Scientist: The target is bacterial 5-keto-2-deoxygluconokinase: MNAAVKRLDVICIGRVAVDLYAQQIGSRLEDVASFAKYLGGSSGNVAFGTAIQGLKSAMLARVGDEHNGRFLRETLNRAGVDTEYLITDKSRLTALVMLGIKDQETFPLIFYRDNCADMALNA

The starting minibinder is: SELFIVLDMDGMVIPLRIDDKGNITVDIDPKVMEAHKERVLKIIEQGILILANSEFLKRRGITITASKDKNGEVSVSMEVDPEKNQ

Structure prediction before any mutation:
């Protein structure tokens, strides 16, 4: 008796992206000089968080064949998320979001999601 | 027990649960459901079809079957093979 038992508690389907958070808070996004890199996407973060809490989570999505796609896969894998169906799309880039904090009510966003991998998900 | 599903599609995030009898519970704000009913239902139908055709689930012993009757009503069942989904 030596086979690992694998259950599945949560399946997330859809968007996973890289979020770049401006490190100069209070600056216009035009003036920001550095960014911190994080896992983004609502479903991607749910998969991450549920896995960290001990649930068996999987992510069904697409990422690009480049450094950001590998970053997302590795980040999810380290949390324990099943990424067998996180597909690497060789023809599209990973989605990217740049975020700033200008003031307490102003949070500028730029979406680099035109024709990106996570929008290509289908059956 | 239950399988938790999060659909992040078409600009909406829709959490739902499917129990072992195939009952679906959609966990979104009723005001959002009322305002966007057709869009929400289309996303759910798409997600269920993705799951029903998914080799990922079949390899883990989870079979989701979906069908539409003559009135357009969708029924869903979920079967779990405990030897594969251990």
């Amino acid at each position: 008796m030596n086979a690992a038992v694998k259950r599945l508690d949560v399946i997330c389907i859809g968007r996973v992206a890289v979020d770049l958070y401006a490190q100069q808070i209070g600056s216009r996004l035009e003036d920001v000089a550095s960014f911190a890199k994080y896992l983004g996407g609502s479903s991607g973060n749910v998969a991450f968080g549920t896995a960290i809490q001990g649930l068996k989570s999987a992510m069904l999505a697409r990422v690009g064949d480049e450094h950001n796609g590998r970053f997302l896969r590795e980040t999810l894998n380290r949390a324990g998320v099943d990424t067998e169906y996180l597909i690497t799309d060789k023809s599209r880039l990973t989605a990217l979001v740049m975020l700033g904090i200008k003031d307490q009510e102003t949070f500028p966003l730029i979406f680099y999601r035109d024709n990106c991998a996570d929008m290509a998900l289908n059956a | 027990s239950e399988l938790f599903i999060v659909l992040d599609m078409d600009g909406m995030v829709i959490p739902l649960r499917i129990d072992d009898k195939g009952n679906i519970t959609v966990d979104i704000d009723p005001k959002v459901m009322e305002a966007h009913k057709e869009r929400v239902l289309k996303i759910i139908e798409q997600g269920i079809l993705i799951l029903a055709n998914s080799e990922f689930l079949k390899r883990r012993g989870i079979t989701i079957t979906a069908s539409k009757d003559k009135n357009g009503e969708v029924s869903v069942s979920m079967e779990v093979d405990p030897e594969k989904n251990q």

Colleague: The structures and binding effects here all come from a model's predictions, so experiments might show something different.

Scientist: What do the binder replacements L3Q and F56V do?

Colleague: They are predicted to diminish binding greatly. Binder L3 lies against target L8 and I11, and glutamine trades that packing for a hydrogen bond to the target L8 backbone. In the binder's second helix, F56 touches target L8, A58, L60, D82 and Y85, while valine reaches only Y85. The binder also shifts, and neither replacement can be blamed alone.

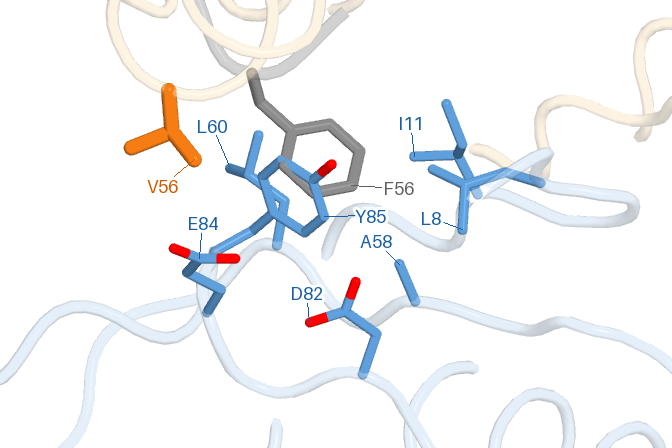
Binder F56V near target L8, L60 and Y85, with the old side chain gray, the new one orange and target residues blue. In every panel, a dashed line is a polar contact in that particular model; the text follows the consensus of the predictions, so the two can differ.

Scientist: Back on the starting design, what about M9W, L51Y and N85L?

Colleague: Predicted binding diminishes sharply, and the mutant has no reliable placement. L51, in the binder's first helix, nestles against target I11 and I13, whereas binder M9 and N85 only graze the target. Tyrosine may be too bulky for that nonpolar spot, though the other replacements could contribute.

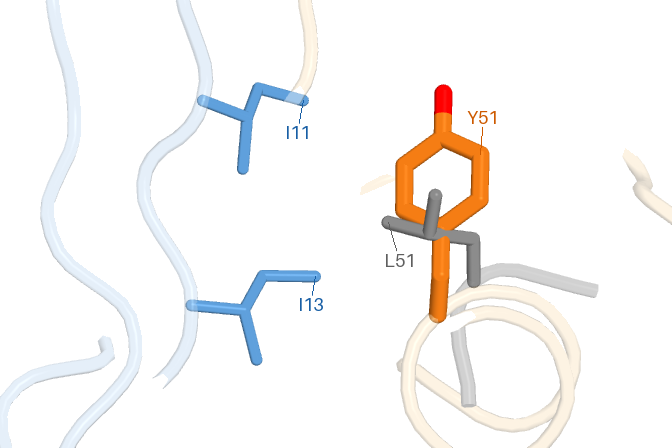
Binder L51Y beside target I11 and I13.

Scientist: How does a mutant with L3Q, F4R and F56T fare?

Colleague: It is predicted to diminish binding severely, leaving its position uncertain. Binder F4, in the first strand, makes backbone hydrogen bonds with target D9 and I11 and rests its ring on V10. All three replacements put polar groups where hydrophobic ones meet the target, which may weaken the packing around that strand pairing.

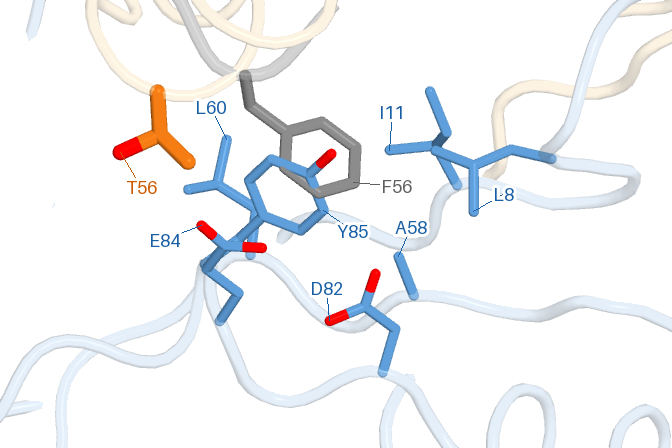
Binder F56T among target L8, A58, L60 and Y85.

Scientist: And L7M with L51W?

Colleague: This pair is expected to diminish binding greatly. Both binder leucines touch target I13, and L51 also meets I11. No dependable complex emerges, so I can only infer that a large indole beside a longer, flexible methionine fits this patch poorly.

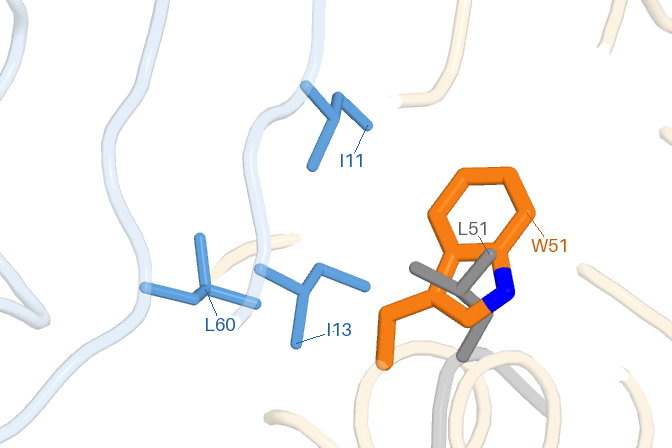
Binder L51W with target I11, I13 and L60.

Scientist: What happens with S1Q and L57W?

Colleague: The mutant is predicted to diminish binding. Binder position 1 has no lasting contact either way, and tryptophan at 57 keeps leucine's contact with target I11. Binder I50 gains target N122, but binder F56 loses target A58, D82 and its hydrogen bond to Y85. The larger ring may be displacing its neighbor.

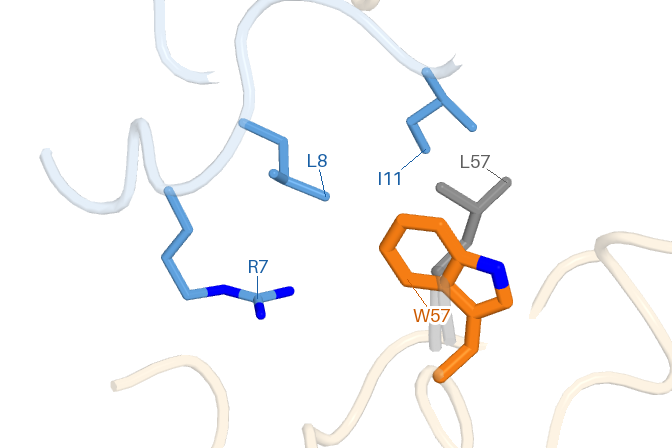
Binder L57W near target R7, L8 and I11.

Scientist: What about D8S and Q86F?

Colleague: Modelled binding diminishes. Binder D8, on the first strand, hydrogen-bonds to both the side chain and backbone of target S43. The shorter serine loses those bonds, although its backbone gains one to target R15. Binder F86 meets target L8 as binder I62 lets go of it. Losing the S43 bonds is a plausible cause, but it isn't isolated.

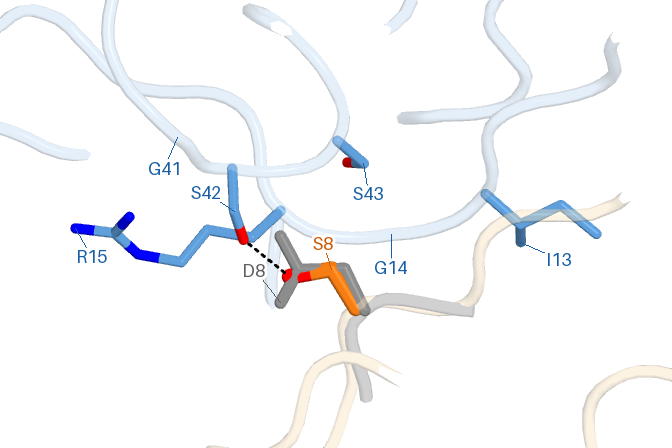
Binder D8S beside target I13, R15 and S43.

Scientist: Suppose the replacements are V6L and E55K.

Colleague: Predicted binding is essentially unchanged, so neither is kept. Leucine at binder position 6 preserves the strand pairing with target I11 and I13 and the packing against C12 and S43, and also reaches V46, with no evident benefit. Binder position 55 only skims target Y85, whichever charge it carries.

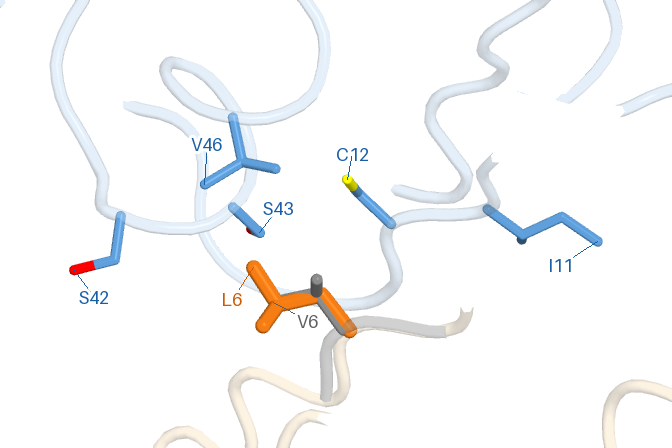
Binder V6L with target C12, S43 and V46.

Scientist: How about L7Y together with L57W?

Colleague: They are predicted to diminish binding heavily, with no trustworthy arrangement of the chains. The binder's L7 and L57 normally cover target I13 and I11, respectively. Since L57W does less harm alongside S1Q, tyrosine at 7 probably adds to the trouble, perhaps through its bulk or its hydroxyl.

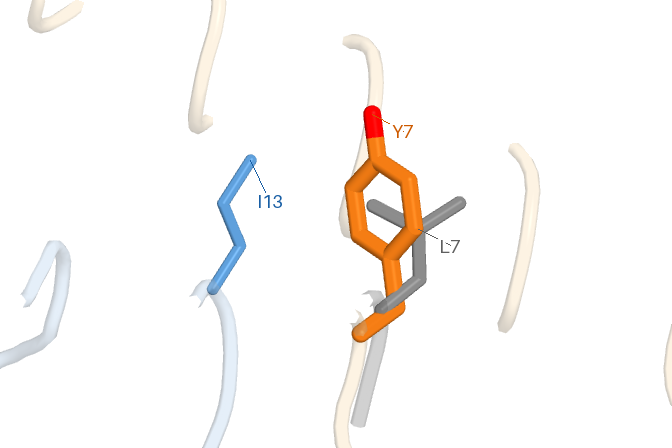
Binder L7Y next to target I13.

Scientist: What do L51S, E55H and F56Y give?

Colleague: Greatly diminished binding is the prediction, and the new contacts are uncertain. Serine lacks the hydrophobic reach that binder L51 uses on target I11 and I13, while tyrosine adds a hydroxyl to the ring near target L8 and L60. Either seems likelier to matter than the peripheral binder position 55.

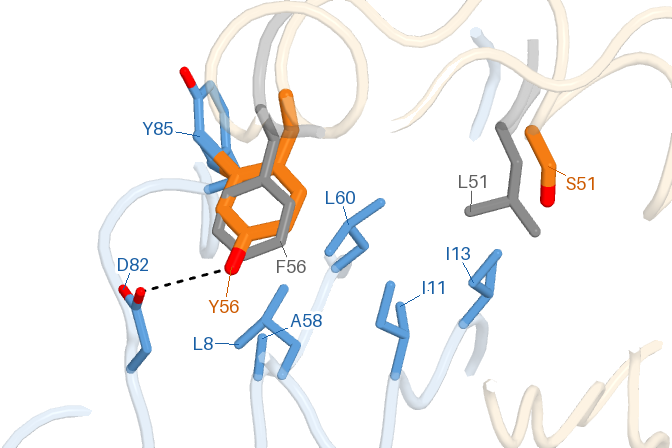
Binder F56Y and L51S with target L8, I11, I13, L60 and Y85.

Scientist: And L7H with M9Q?

Colleague: These are also predicted to diminish binding sharply, and the binder finds no convincing seat. Binder L7 presses against target I13, which binder M9 brushes. Two more polar side chains would presumably make a poorer cover for that isoleucine.

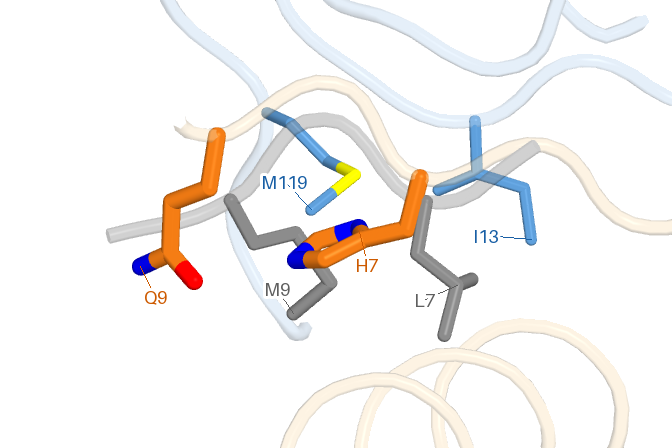
Binder L7H and M9Q near target I13 and M119.

Scientist: What about Q46R and F56K?

Colleague: They are predicted to boost binding, making this the best design so far. In the binder's first helix, Q46 has no stable contact, but the longer arginine hydrogen-bonds to the backbone of target L121. Lysine at 56 gives up the ring's broad packing, lies along target E84 and Y85, and bonds to the E84 backbone. Positive charge may suit that acidic edge. Binder I50 gains target L121 and N122, while binder R59 loses its salt bridge to E84. The credit belongs to the pair.

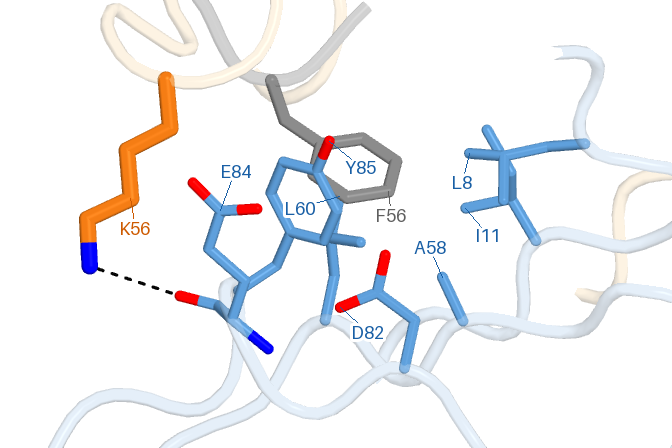
Binder F56K among target L8, D82, E84 and Y85.

Scientist: Carrying those two forward, what do L49A, I50H and L57W do?

Colleague: Expected binding diminishes greatly. Binder I50 spans target I13, L121, N122 and A123, but histidine holds only L121, and alanine at 49 loses a faint touch on A123. Binder R46 moves its bond to target N122. Tryptophan at 57 extends from target Y85 to L8, I11 and L60, yet that added packing apparently cannot compensate.

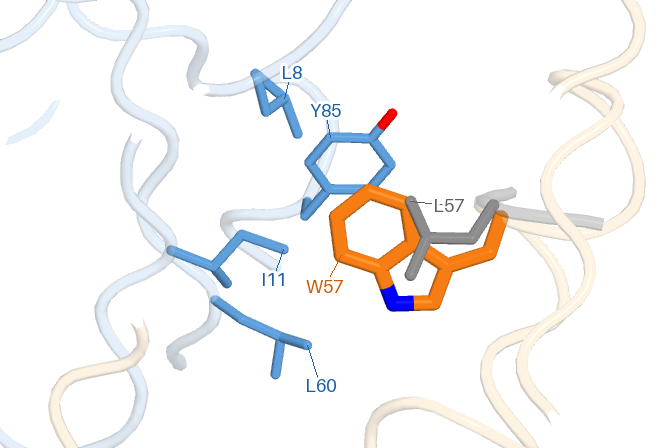
Binder L57W with target L8, I11, L60 and Y85.

Scientist: How does I50L with N85D compare?

Colleague: Binding is predicted to stay about level, and the best design so far stands. Leucine at binder position 50 retains only target L121, and binder position 85 loses its slight contact with target K6. The contacts don't explain why this costs so little.

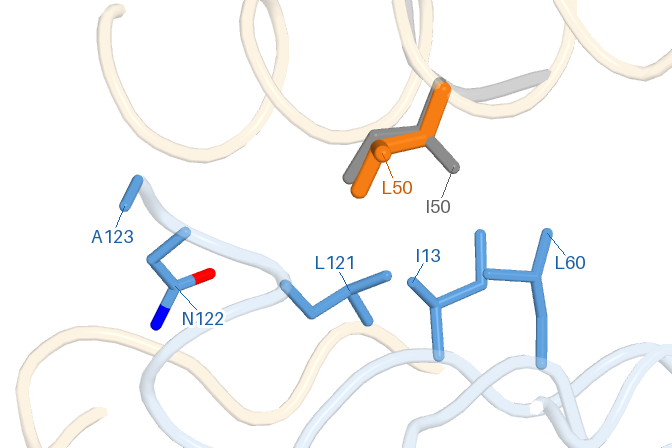
Binder I50L near target I13, L121, N122 and A123.

Scientist: What about D8I, L51F and S54N?

Colleague: Together they are predicted to diminish binding severely. Isoleucine at binder position 8 touches target C12, S42, S43 and V46, but its side chain cannot make aspartate's hydrogen bonds to S42 and S43. Binder F51 still meets target I11 and I13, and binder N54 gains target L60. The missing polar bonds, including that from binder R46 to target L121, may outweigh the new packing.

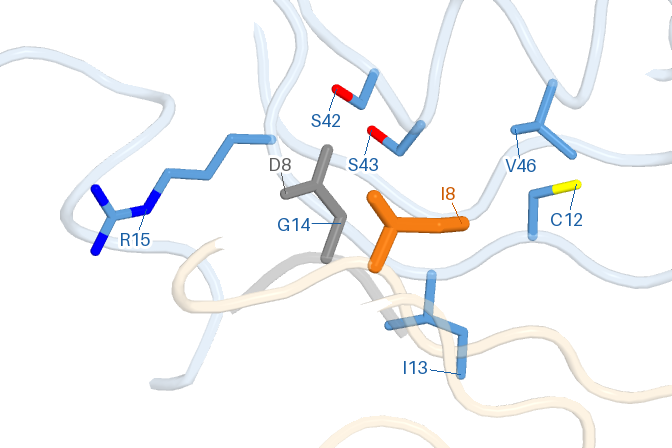
Binder D8I beside target C12, S42, S43 and V46.

Scientist: And F4R, V6K and D8E, all in the first strand?

Colleague: Computed binding diminishes steeply, without a credible bound structure. Binder F4 and V6 face target V10 and C12, where long, charged side chains would probably be costly to bury. Glutamate preserves the charge at binder position 8, and its own effect can't be separated here.

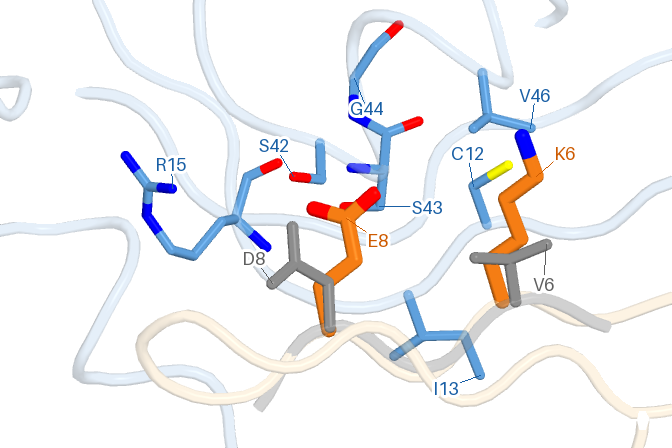
Binder D8E and V6K, overlaid on the earlier design's pose, near target C12, R15 and S43.

Scientist: What comes of S1E, D8W and L49F?

Colleague: That mutant is predicted to diminish binding greatly, and its placement is unresolved. Binder S1 and L49 have little contact to lose. Suspicion therefore falls on tryptophan, which is much larger than aspartate and cannot accept its hydrogen bonds from target S42 and S43.

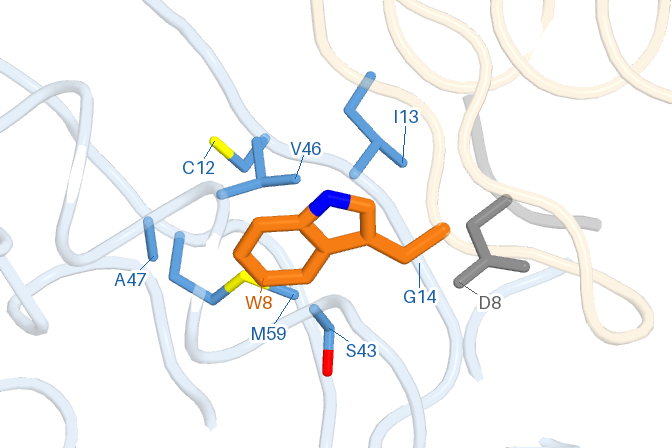
Binder D8W with target C12, G14, S43 and V46.

Scientist: How about V6F, P82W and N85K?

Colleague: They are expected to diminish binding. Binder F6 keeps the strand pairing and target C12, adding V10 and V46. In the binder's tail, W82 reaches target K6, R7 and L8 where proline has no steady partner, and K85 loses a light touch on target K6. These mostly added contacts don't account for the decline.

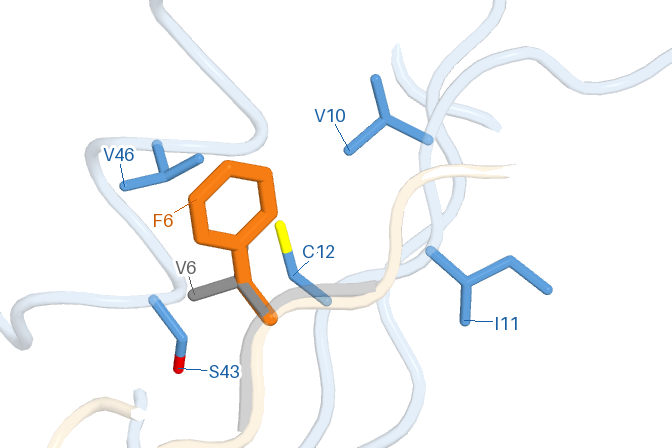
Binder V6F among target V10, C12 and V46.

Scientist: What do L3K, D8R and L57F do?

Colleague: Predicted binding is far diminished, with no clear docking position. Lysine puts a charge where binder L3 meets target L8 and I11, and phenylalanine enlarges the side chain beside target Y85. Arginine at binder position 8 could be repelled by target R15, although any of the three may contribute.

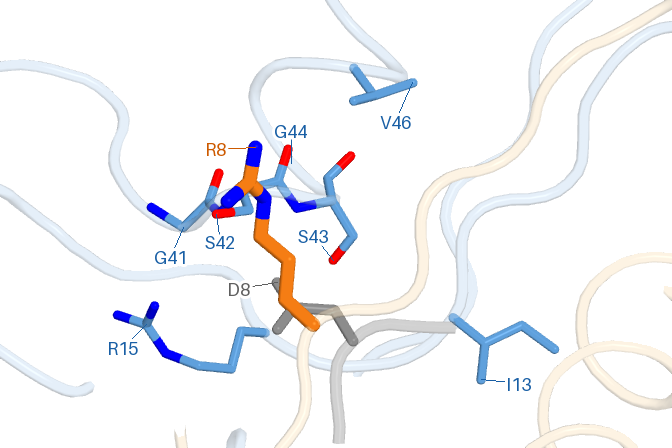
Binder D8R, overlaid on the earlier design's pose, near target R15, S42 and S43.

Scientist: And D8E, K56V and N85D?

Colleague: This combination is predicted to boost binding and becomes the best design so far. Binder E8 keeps the hydrogen bonds to target S42 and S43 and trades a backbone bond to R15 for a salt bridge, plausibly through its extra reach. Binder V56 loses lysine's hydrogen bond but stays against target E84 and Y85. Binder D85 now rests on target K6 and bonds to the R7 backbone. Each new residue also appears in a mutant that isn't kept, so context seems to matter and none earns sole credit.

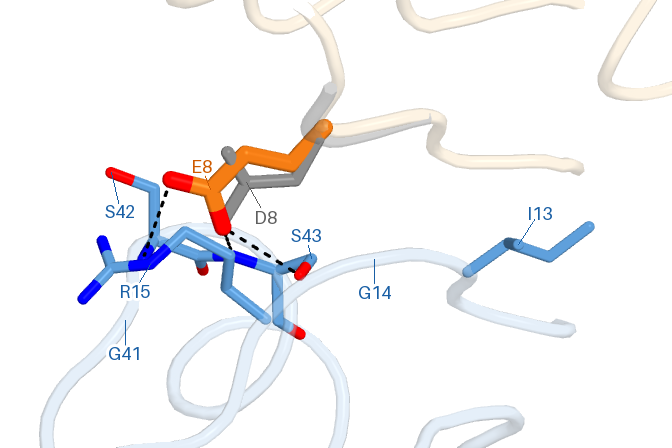
Binder D8E beside target R15, S42 and S43.

Scientist: Which design is best overall?

Colleague: The one carrying D8E, Q46R, F56V and N85D, which together are predicted to boost binding greatly over the start: SELFIVLEMDGMVIPLRIDDKGNITVDIDPKVMEAHKERVLKIIERGILILANSEVLKRRGITITASKDKNGEVSVSMEVDPEKDQ

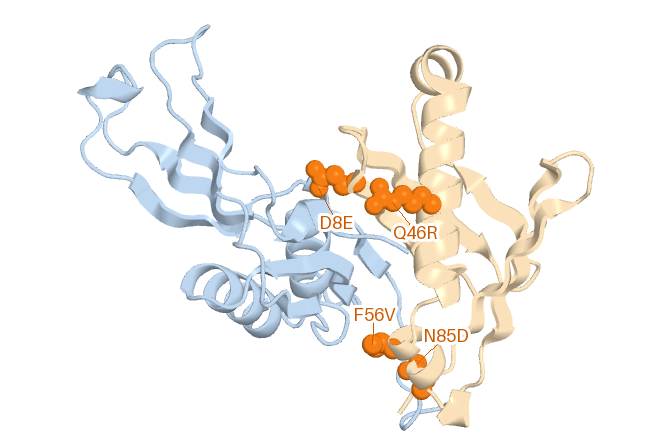
The whole final complex, with the target pale blue, the binder pale orange and side chains that differ from the start as orange spheres.

Scientist: So what does this target want from a binder?

Colleague: The predictions favor a strand whose backbone pairs with target D9, I11 and I13 through binder positions 4, 6 and 8. Around it, hydrophobic binder residues L3, F4, V6, L7, I50 and L51 cover target L8 and V10 through I13, with leucine apparently tolerated at 6 and 50. Binder position 8 does best with an acidic side chain that bonds to target S42 and S43, and glutamate also pairs with the charge of R15.

At the edges, the favored design has binder R46 reaching the target L121 backbone, binder R59 and R60 forming salt bridges in the target's D82 and E84 patch, and binder D85 meeting target K6 and R7. Binder position 56 needn't be aromatic.

Although the replacements come in groups, the predictions argue against polar or charged residues in the hydrophobic core, large rings at binder positions 6, 7, 51 and 57, and losing the acid at binder position 8.